# Reviewing nanobody mutations against a Down syndrome cell adhesion molecule-like protein

The surface covered by this nanobody lay mainly along two neighboring strands of the target, with a short helix and nearby loops at its margins. The target was a Down syndrome cell adhesion molecule-like protein from Euarchontoglires, possibly a single domain of it. All structures and binding outcomes here came from computation, and none was measured.

Target sequence: PDGPPQEVHLEPISSQSIRVTWKAPKKHLQNGIIRGYQIGYREYSTGGNFQFNIISIDTTGDSEVYTLDNLHKFTQYGLVVQACNRAGTGPSSQEIITTTLEDVPSYPPENVQAIATSPESISISWSTLSKEALNGILQGFRVIYWANLMDG

Starting nanobody: QVQLVESGGGLVQAGGSLRLSCAASGRTSGLNITGWFRQAQGKEREFVATIFWFDGSTYYTNSVKGRFTISRDDATNTVYLQMNSLKPEDTAIYYCAAALSIILDQYDEPSAYDYWGQGTQVTVSS

Computed backbone of the complex, before any changes:
Amino acid sequence: PDGPPQEVHLEPISSQSIRVTWKAPKKHLQNGIIRGYQIGYREYSTGGNFQFNIISIDTTGDSEVYTLDNLHKFTQYGLVVQACNRAGTGPSSQEIITTTLEDVPSYPPENVQAIATSPESISISWSTLSKEALNGILQGFRVIYWANLMDG
Amino acid sequence: QVQLVESGGGLVQAGGSLRLSCAASGRTSGLNITGWFRQAQGKEREFVATIFWFDGSTYYTNSVKGRFTISRDDATNTVYLQMNSLKPEDTAIYYCAAALSIILDQYDEPSAYDYWGQGTQVTVSS
Repeated sequence: PDGPPQEVHLEPISSQSIRVTWKAPKKHLQNGIIRGYQIGYREYSTGGNFQFNIISIDTTGDSEVYTLDNLHKFTQYGLVVQACNRAGTGPSSQEIITTTLEDVPSYPPENVQAIATSPESISISWSTLSKEALNGILQGFRVIYWANLMDG
Repeated sequence: QVQLVESGGGLVQAGGSLRLSCAASGRTSGLNITGWFRQAQGKEREFVATIFWFDGSTYYTNSVKGRFTISRDDATNTVYLQMNSLKPEDTAIYYCAAALSIILDQYDEPSAYDYWGQGTQVTVSS
């Protein structure tokens, strides 16, 4: 094809998946029967190479949907789509970006310490989470405690 | 489905200040970008400012740089436009717009945004 897929849109549907929708290239730029698509994606902040998933189609309409899964949580991705005919793969759509949804942090805070500072007080400290463990925007911490009155 | 509601518009004298708010509701966790456009009477809708949710990056049209500041509050899913040193030329209906995905080079085009608010009038008297 001589033209890219049109109207590419992304919808993050979970912390690890993005729904991709698009339309076929303009008919006069298809140069044959569209037989499939390639979806290229990359973590946008790293600027690395695209990784491609190949999608074969039979005789569908000109609107397509695909769910890209197994992605990193709360991570910005750039995506492109290319149409394929018998002669090969056409040009990429413009790179479009979105971010997978937030999720619970992957790891607890590290280096949790509790030090008795008086008969009636405890000082608690911890290290904050790494960026890879946050999976979202840090809102705070919850400290949960209870008394164990066991004497046995 | 995202709903956007603007507030904070009104009448102000030249040199004055206003702060516009855009509150987002519905499926807001997937928002990627939120920005402001304005439309003066008899003119096309034009870009004012926008902010990306992931890293807080901001972009402004040249005529408002140094006078307007866009900011966000992640806890309330609200975006603000602080407008200082207002001029009569800033008189317009101000619209909030948002998208779940965007082509980065098109952040200043109305067609790149999926959701729009109803608009709030800002009038700057001389």

Residues are numbered sequentially along each chain, without an antibody numbering scheme.

In the starting model, the binder's CDR3 ran along both strands. Its L100 packed on target E11 and made a backbone hydrogen bond to T98, while its S101 hydrogen-bonded to the backbone of target L10 and packed on L10 and I96. Binder I102 paired backbones with target I97, and binder I103 lay against target Q94 and I96. Binder L104 touched target Y44, and binder Q106 hydrogen-bonded to target Q94.

Elsewhere, R27 in CDR1 formed a salt bridge with target E11, and N32 in the same loop hydrogen-bonded to the backbone of target I97. F54 in CDR2 rested on target F74, Q76 and T99, and framework D74 touched target I137. Every mutation below was made in the binder, and each variant was built on and compared with the running best, initially this design.

## F54->H and S101->L

When F54->H and S101->L were introduced, predicted binding was greatly weakened. The model could no longer place the binder reliably. Leucine lacks the hydroxyl with which S101 probably reached the target's L10 backbone, and histidine offered target F74 a more polar ring. Either could have been responsible.

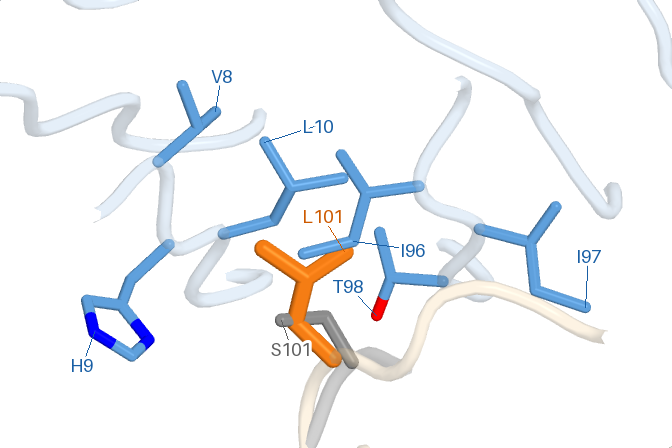
S101->L laid onto the earlier pose near target L10 and I96, with the old side chain gray, the new one orange and target residues blue. Dashes in these pictures mark polar contacts in a single prediction; the discussion ignores those that don't recur across predictions.

## S29->A and S101->Y

In silico, S29->A with S101->Y lowered affinity sharply. No dependable pose emerged. Binder S29 in CDR1 had only grazed target L101, so the likelier cause was a bulky ring replacing serine between target L10 and I96.

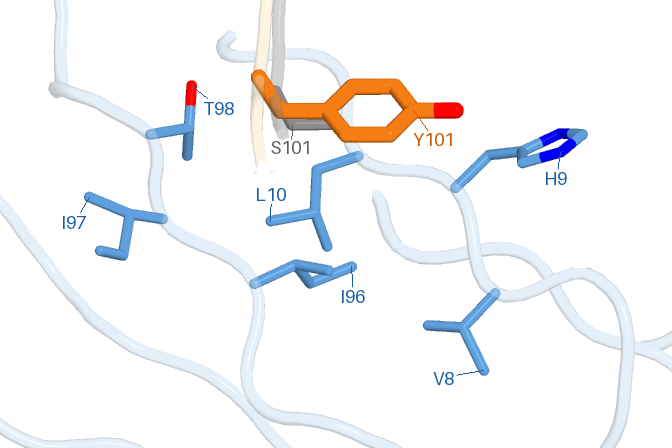
S101->Y beside target H9, L10 and I96.

## N32->Y and S101->R

N32->Y and S101->R left the binder's predicted hold on the target far looser. Its position became uncertain. Both mutations replaced compact residues that bonded to the target backbone, at I97 and L10 respectively, with large ones that may not have preserved that geometry.

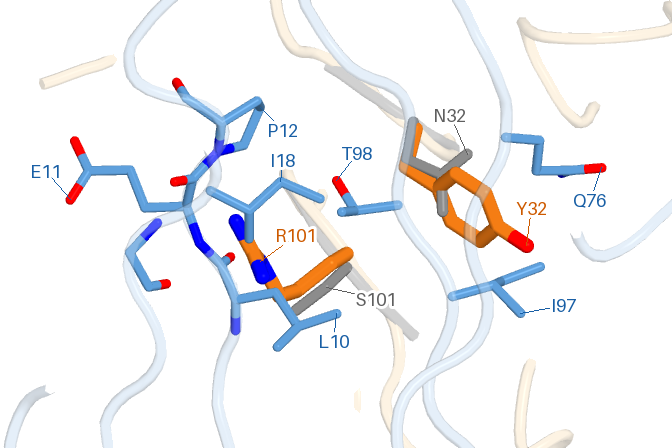
S101->R and N32->Y laid onto the earlier pose near target L10, E11, I97 and T98.

## N32->L and L104->V

When N32->L and L104->V were introduced, predicted binding improved, and this variant became the running best. Binder L32 traded asparagine's hydrogen bond for packing on target I97 and T98. Binder V104 still touched target Y44, and now also packed on E95 and paired with its backbone, although binder Q106 lost its bond to target Q94.

Leucine plausibly suited the nonpolar face of I97, while valine, which favors extended backbones, may have helped lengthen the strand pairing. Their contributions could not be separated.

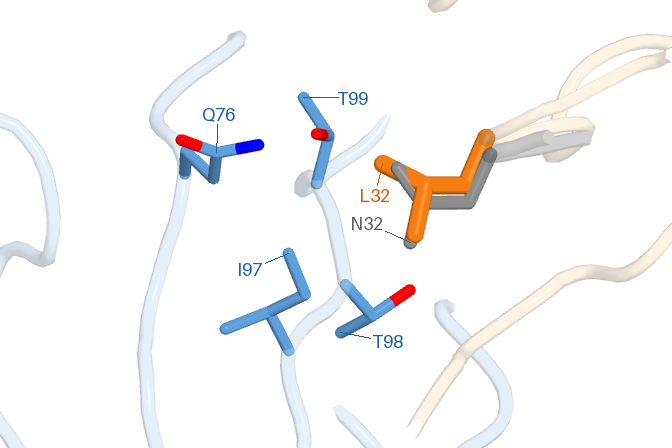
N32->L beside target I97 and T98.

## L32->V and S101->E

In silico, L32->V with S101->E reduced affinity. Binder V32 still packed on target I97 and T98, and binder E101 kept serine's contacts while adding packing and a hydrogen bond with target H9. Binder S29 and F52 picked up target E102 and I97, respectively.

However, binder R27 lost its salt bridge and packing with target E11, and binder F54 left target F74. A longer residue could thus be modelled at position 101, but perhaps at the price of shifting the other loops.

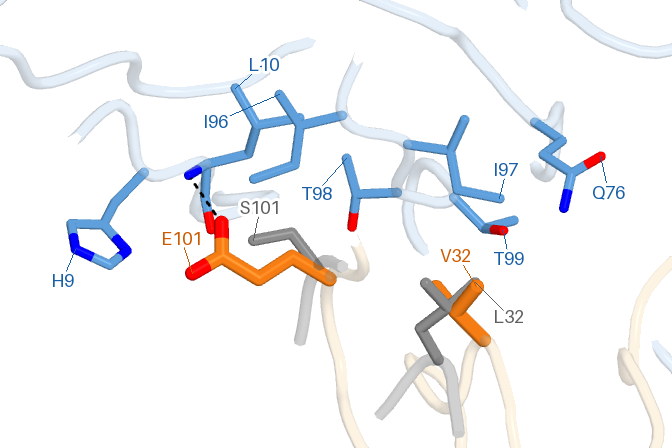
S101->E and L32->V near target H9, L10, I96 and I97.

## L32->F and I103->L

L32->F and I103->L left the predicted hold about as it was, and neither was kept. Binder F32 extended its packing to target Q76 and T99, binder L103 retained target Q94 and I96, and Q106 regained its hydrogen bond. Meanwhile, binder F54 lost target Q76, and R27 lost its packing on target E11 and its bond to the P12 backbone. The gains and losses may have cancelled, and both sites appeared to tolerate another hydrophobic side chain.

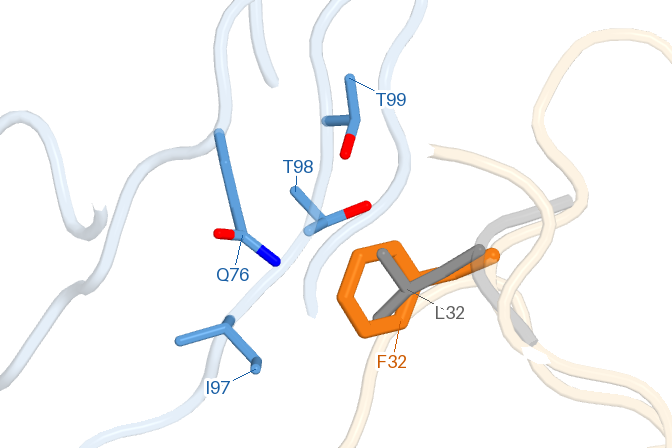
L32->F beside target Q76, I97, T98 and T99.

## I103->T and V104->L

When I103->T and V104->L were introduced, computed binding weakened severely. The binder found no convincing placement. Leucine at 104 had been accommodated in the starting design, which pointed toward threonine, a smaller and more polar partner for target I96. Reverting 104 may also have cost the pairing with target E95.

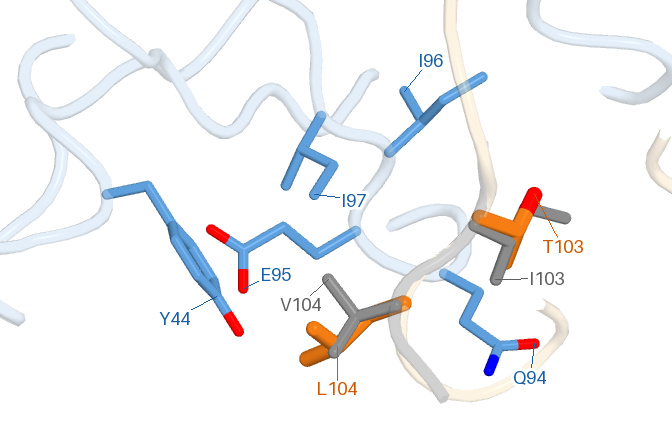
V104->L and I103->T near target Y44, Q94, E95 and I96.

## R27->I and F54->D

In silico, R27->I with F54->D raised affinity, and both were carried forward. Binder I27 made no lasting contact, giving up arginine's interactions with target E11 and P12. Binder D54 no longer touched target T75, but still packed on F74 and T99 and now hydrogen-bonded to Q76 and T99.

Aspartate was the likelier source of the gain, since its carboxylate could accept hydrogen bonds from an amide and a hydroxyl that phenylalanine had merely covered. No variant tested it alone.

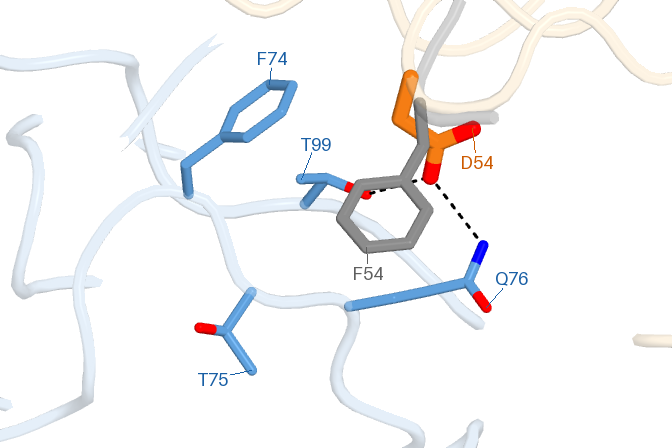
F54->D beside target F74, T75, Q76 and T99.

## L32->G and L100->R

L32->G and L100->R made the predicted hold much looser. The modelled arrangement was too uncertain to interpret. Glycine removed the side chain that had covered target I97 and T98. Arginine might have seemed a match for target E11, but any such attraction did not rescue the pair.

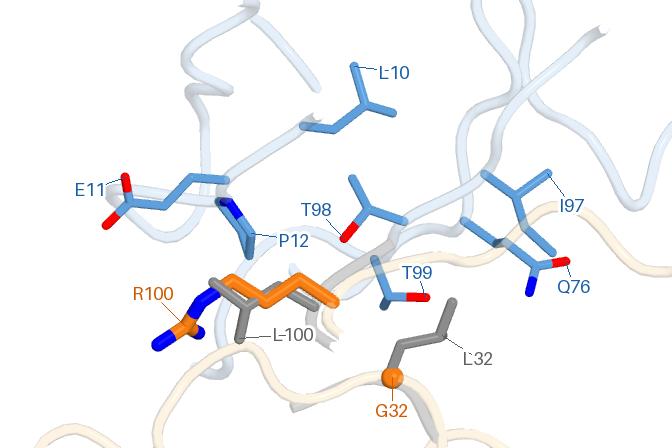
L100->R and L32->G laid onto the earlier pose near target E11, P12, I97 and T98.

## L32->P and L100->D

When L32->P and L100->D were introduced, predicted binding fell steeply. No trustworthy complex was obtained. Aspartate would have put a negative charge beside target E11, and proline could have distorted CDR1 where it met target I97.

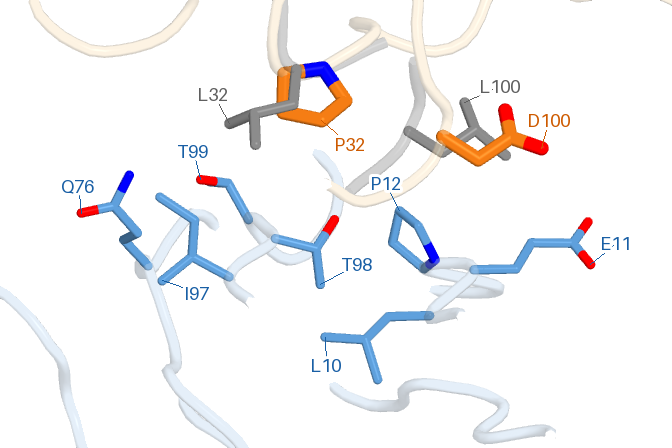
L32->P and L100->D laid onto the earlier pose near target E11, I97 and T98.

## D54->I and V104->I

In silico, D54->I with V104->I cut affinity substantially. Binder I54 still packed on target F74 and T99 but could not hydrogen-bond to Q76 and T99. Binder I104 kept valine's contacts and added target I97, while binder L100 lost its packing on target E11.

The result supported a role for aspartate's hydrogen bonds. F54 had also lacked them, however, so the contacts did not fully explain so large a drop.

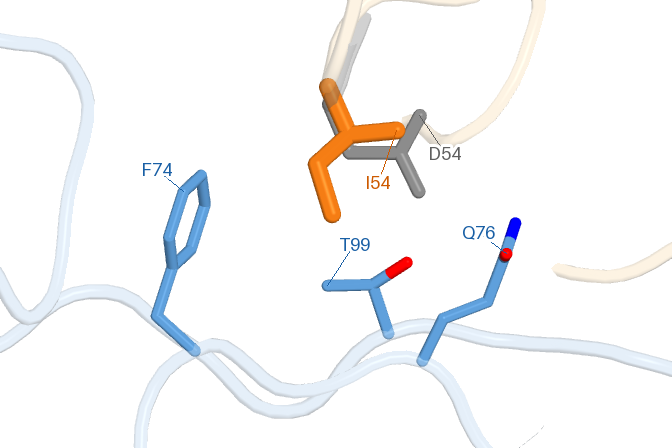
D54->I beside target F74, Q76 and T99.

## L32->R and D54->Q

L32->R and D54->Q loosened the predicted hold considerably. The model did not settle on a credible pose. Arginine brought charge to a site where leucine had packed on target I97. Glutamine could still form hydrogen bonds, but it was neutral and possibly too long to meet target Q76 and T99 as aspartate had.

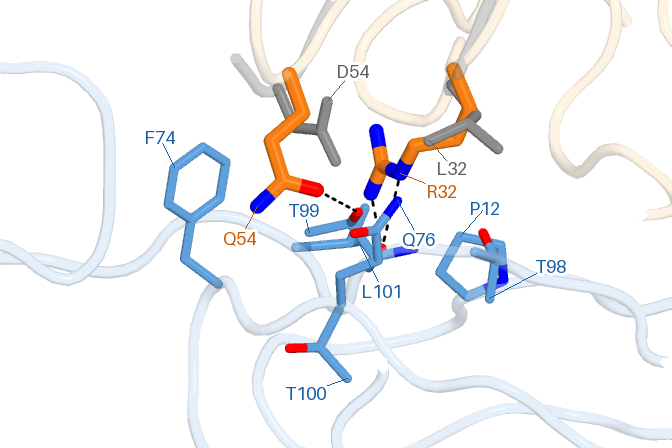
L32->R and D54->Q near target F74, Q76, T98 and T99.

## S101->Y and I103->T

When S101->Y and I103->T were introduced, expected binding was far weaker. The binder's placement was unresolved, as it had been when each mutation appeared with another partner. Both positions had packed on target I96, so crowding at one and reduced hydrophobic cover at the other were plausible causes.

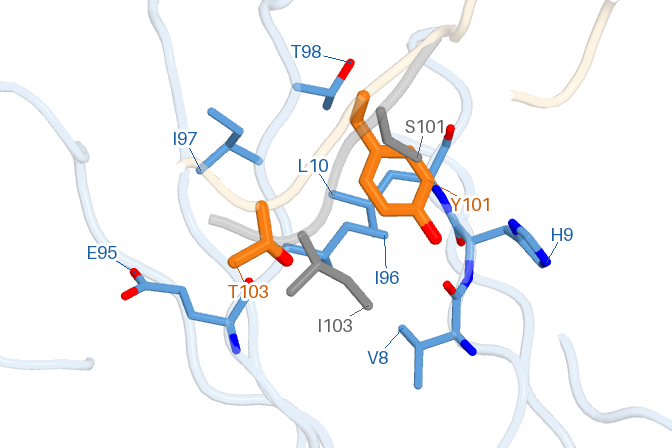
S101->Y and I103->T laid onto the earlier pose near target L10, E95 and I96.

## L100->P and S101->T

In silico, L100->P with S101->T brought a large loss of affinity. No reliable contacts could be read. Proline lacks a backbone NH and restricts the chain, which may have disrupted the hydrogen bond to target T98. Threonine kept a hydroxyl, so this pair said little about whether it could replace serine.

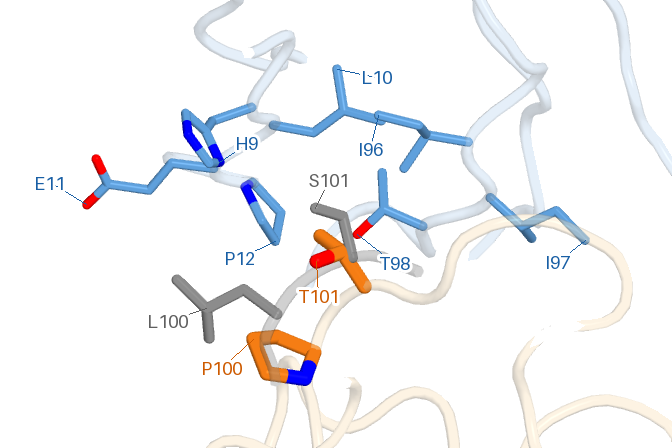
S101->T and L100->P near target L10, E11, I96 and T98.

## I27->R and L100->F

I27->R and L100->F left the predicted hold tighter, and both were kept. Binder R27 restored the salt bridge with target E11. Binder F100 preserved leucine's packing on E11 and backbone bond to T98, and also reached target P12. Aromatic rings often stack well on proline, so either that contact or the recovered charge pair could have contributed.

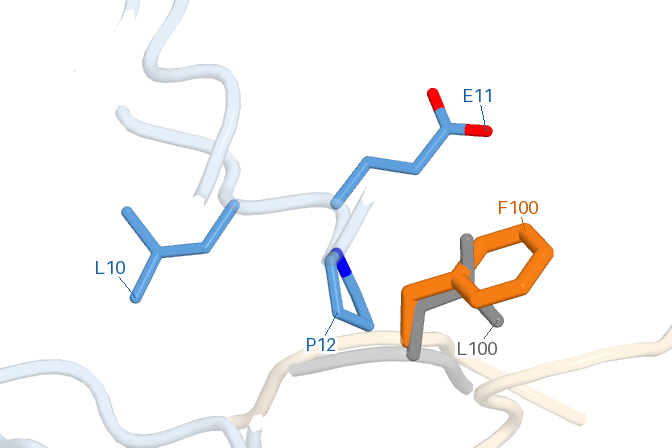
L100->F beside target L10, E11 and P12.

## The overall best: N32->L, F54->D, L100->F and L104->V

That last variant was the best overall, with a confidently modelled interface and far stronger predicted binding than the start. Position 27 had returned to its original arginine.

Final nanobody: QVQLVESGGGLVQAGGSLRLSCAASGRTSGLLITGWFRQAQGKEREFVATIFWDDGSTYYTNSVKGRFTISRDDATNTVYLQMNSLKPEDTAIYYCAAAFSIIVDQYDEPSAYDYWGQGTQVTVSS

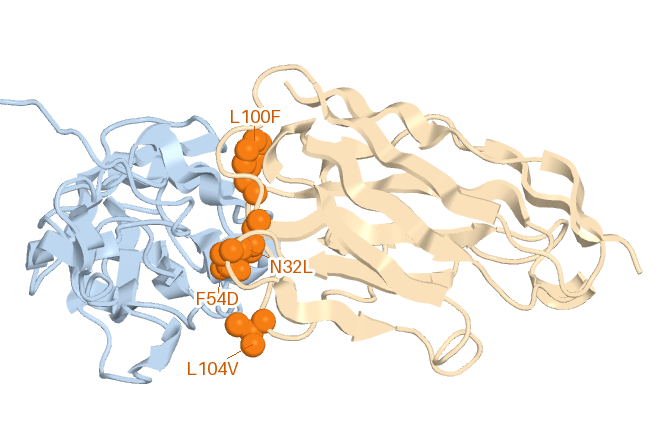
The final complex, with the target pale blue, the binder pale orange and side chains that differ from the start as orange spheres.

## What the predictions favored on this target

The predictions favored a CDR3 whose backbone bonded along target E95, I97 and T98. Within it, they preferred phenylalanine at binder position 100 over target E11 and P12, serine at 101 against the L10 backbone, and valine at 104 by Y44 and E95. Isoleucine or leucine at 103 covered target I96. Binder I102 paired with target I97 but was never varied.

Around that core, they favored leucine or perhaps phenylalanine at binder position 32 on target I97, and aspartate at 54 for target Q76 and T99. Arginine at 27 complemented target E11, although one improved variant did without it.

They disfavored replacing binder S101, especially with bulky residues, along with charge or proline at 100 and threonine at 103. Glycine, proline, arginine or tyrosine at 32, and histidine, isoleucine or glutamine at 54, also appeared only in much poorer variants. Because mutations always came in pairs, these preferences remained inferences about individual positions.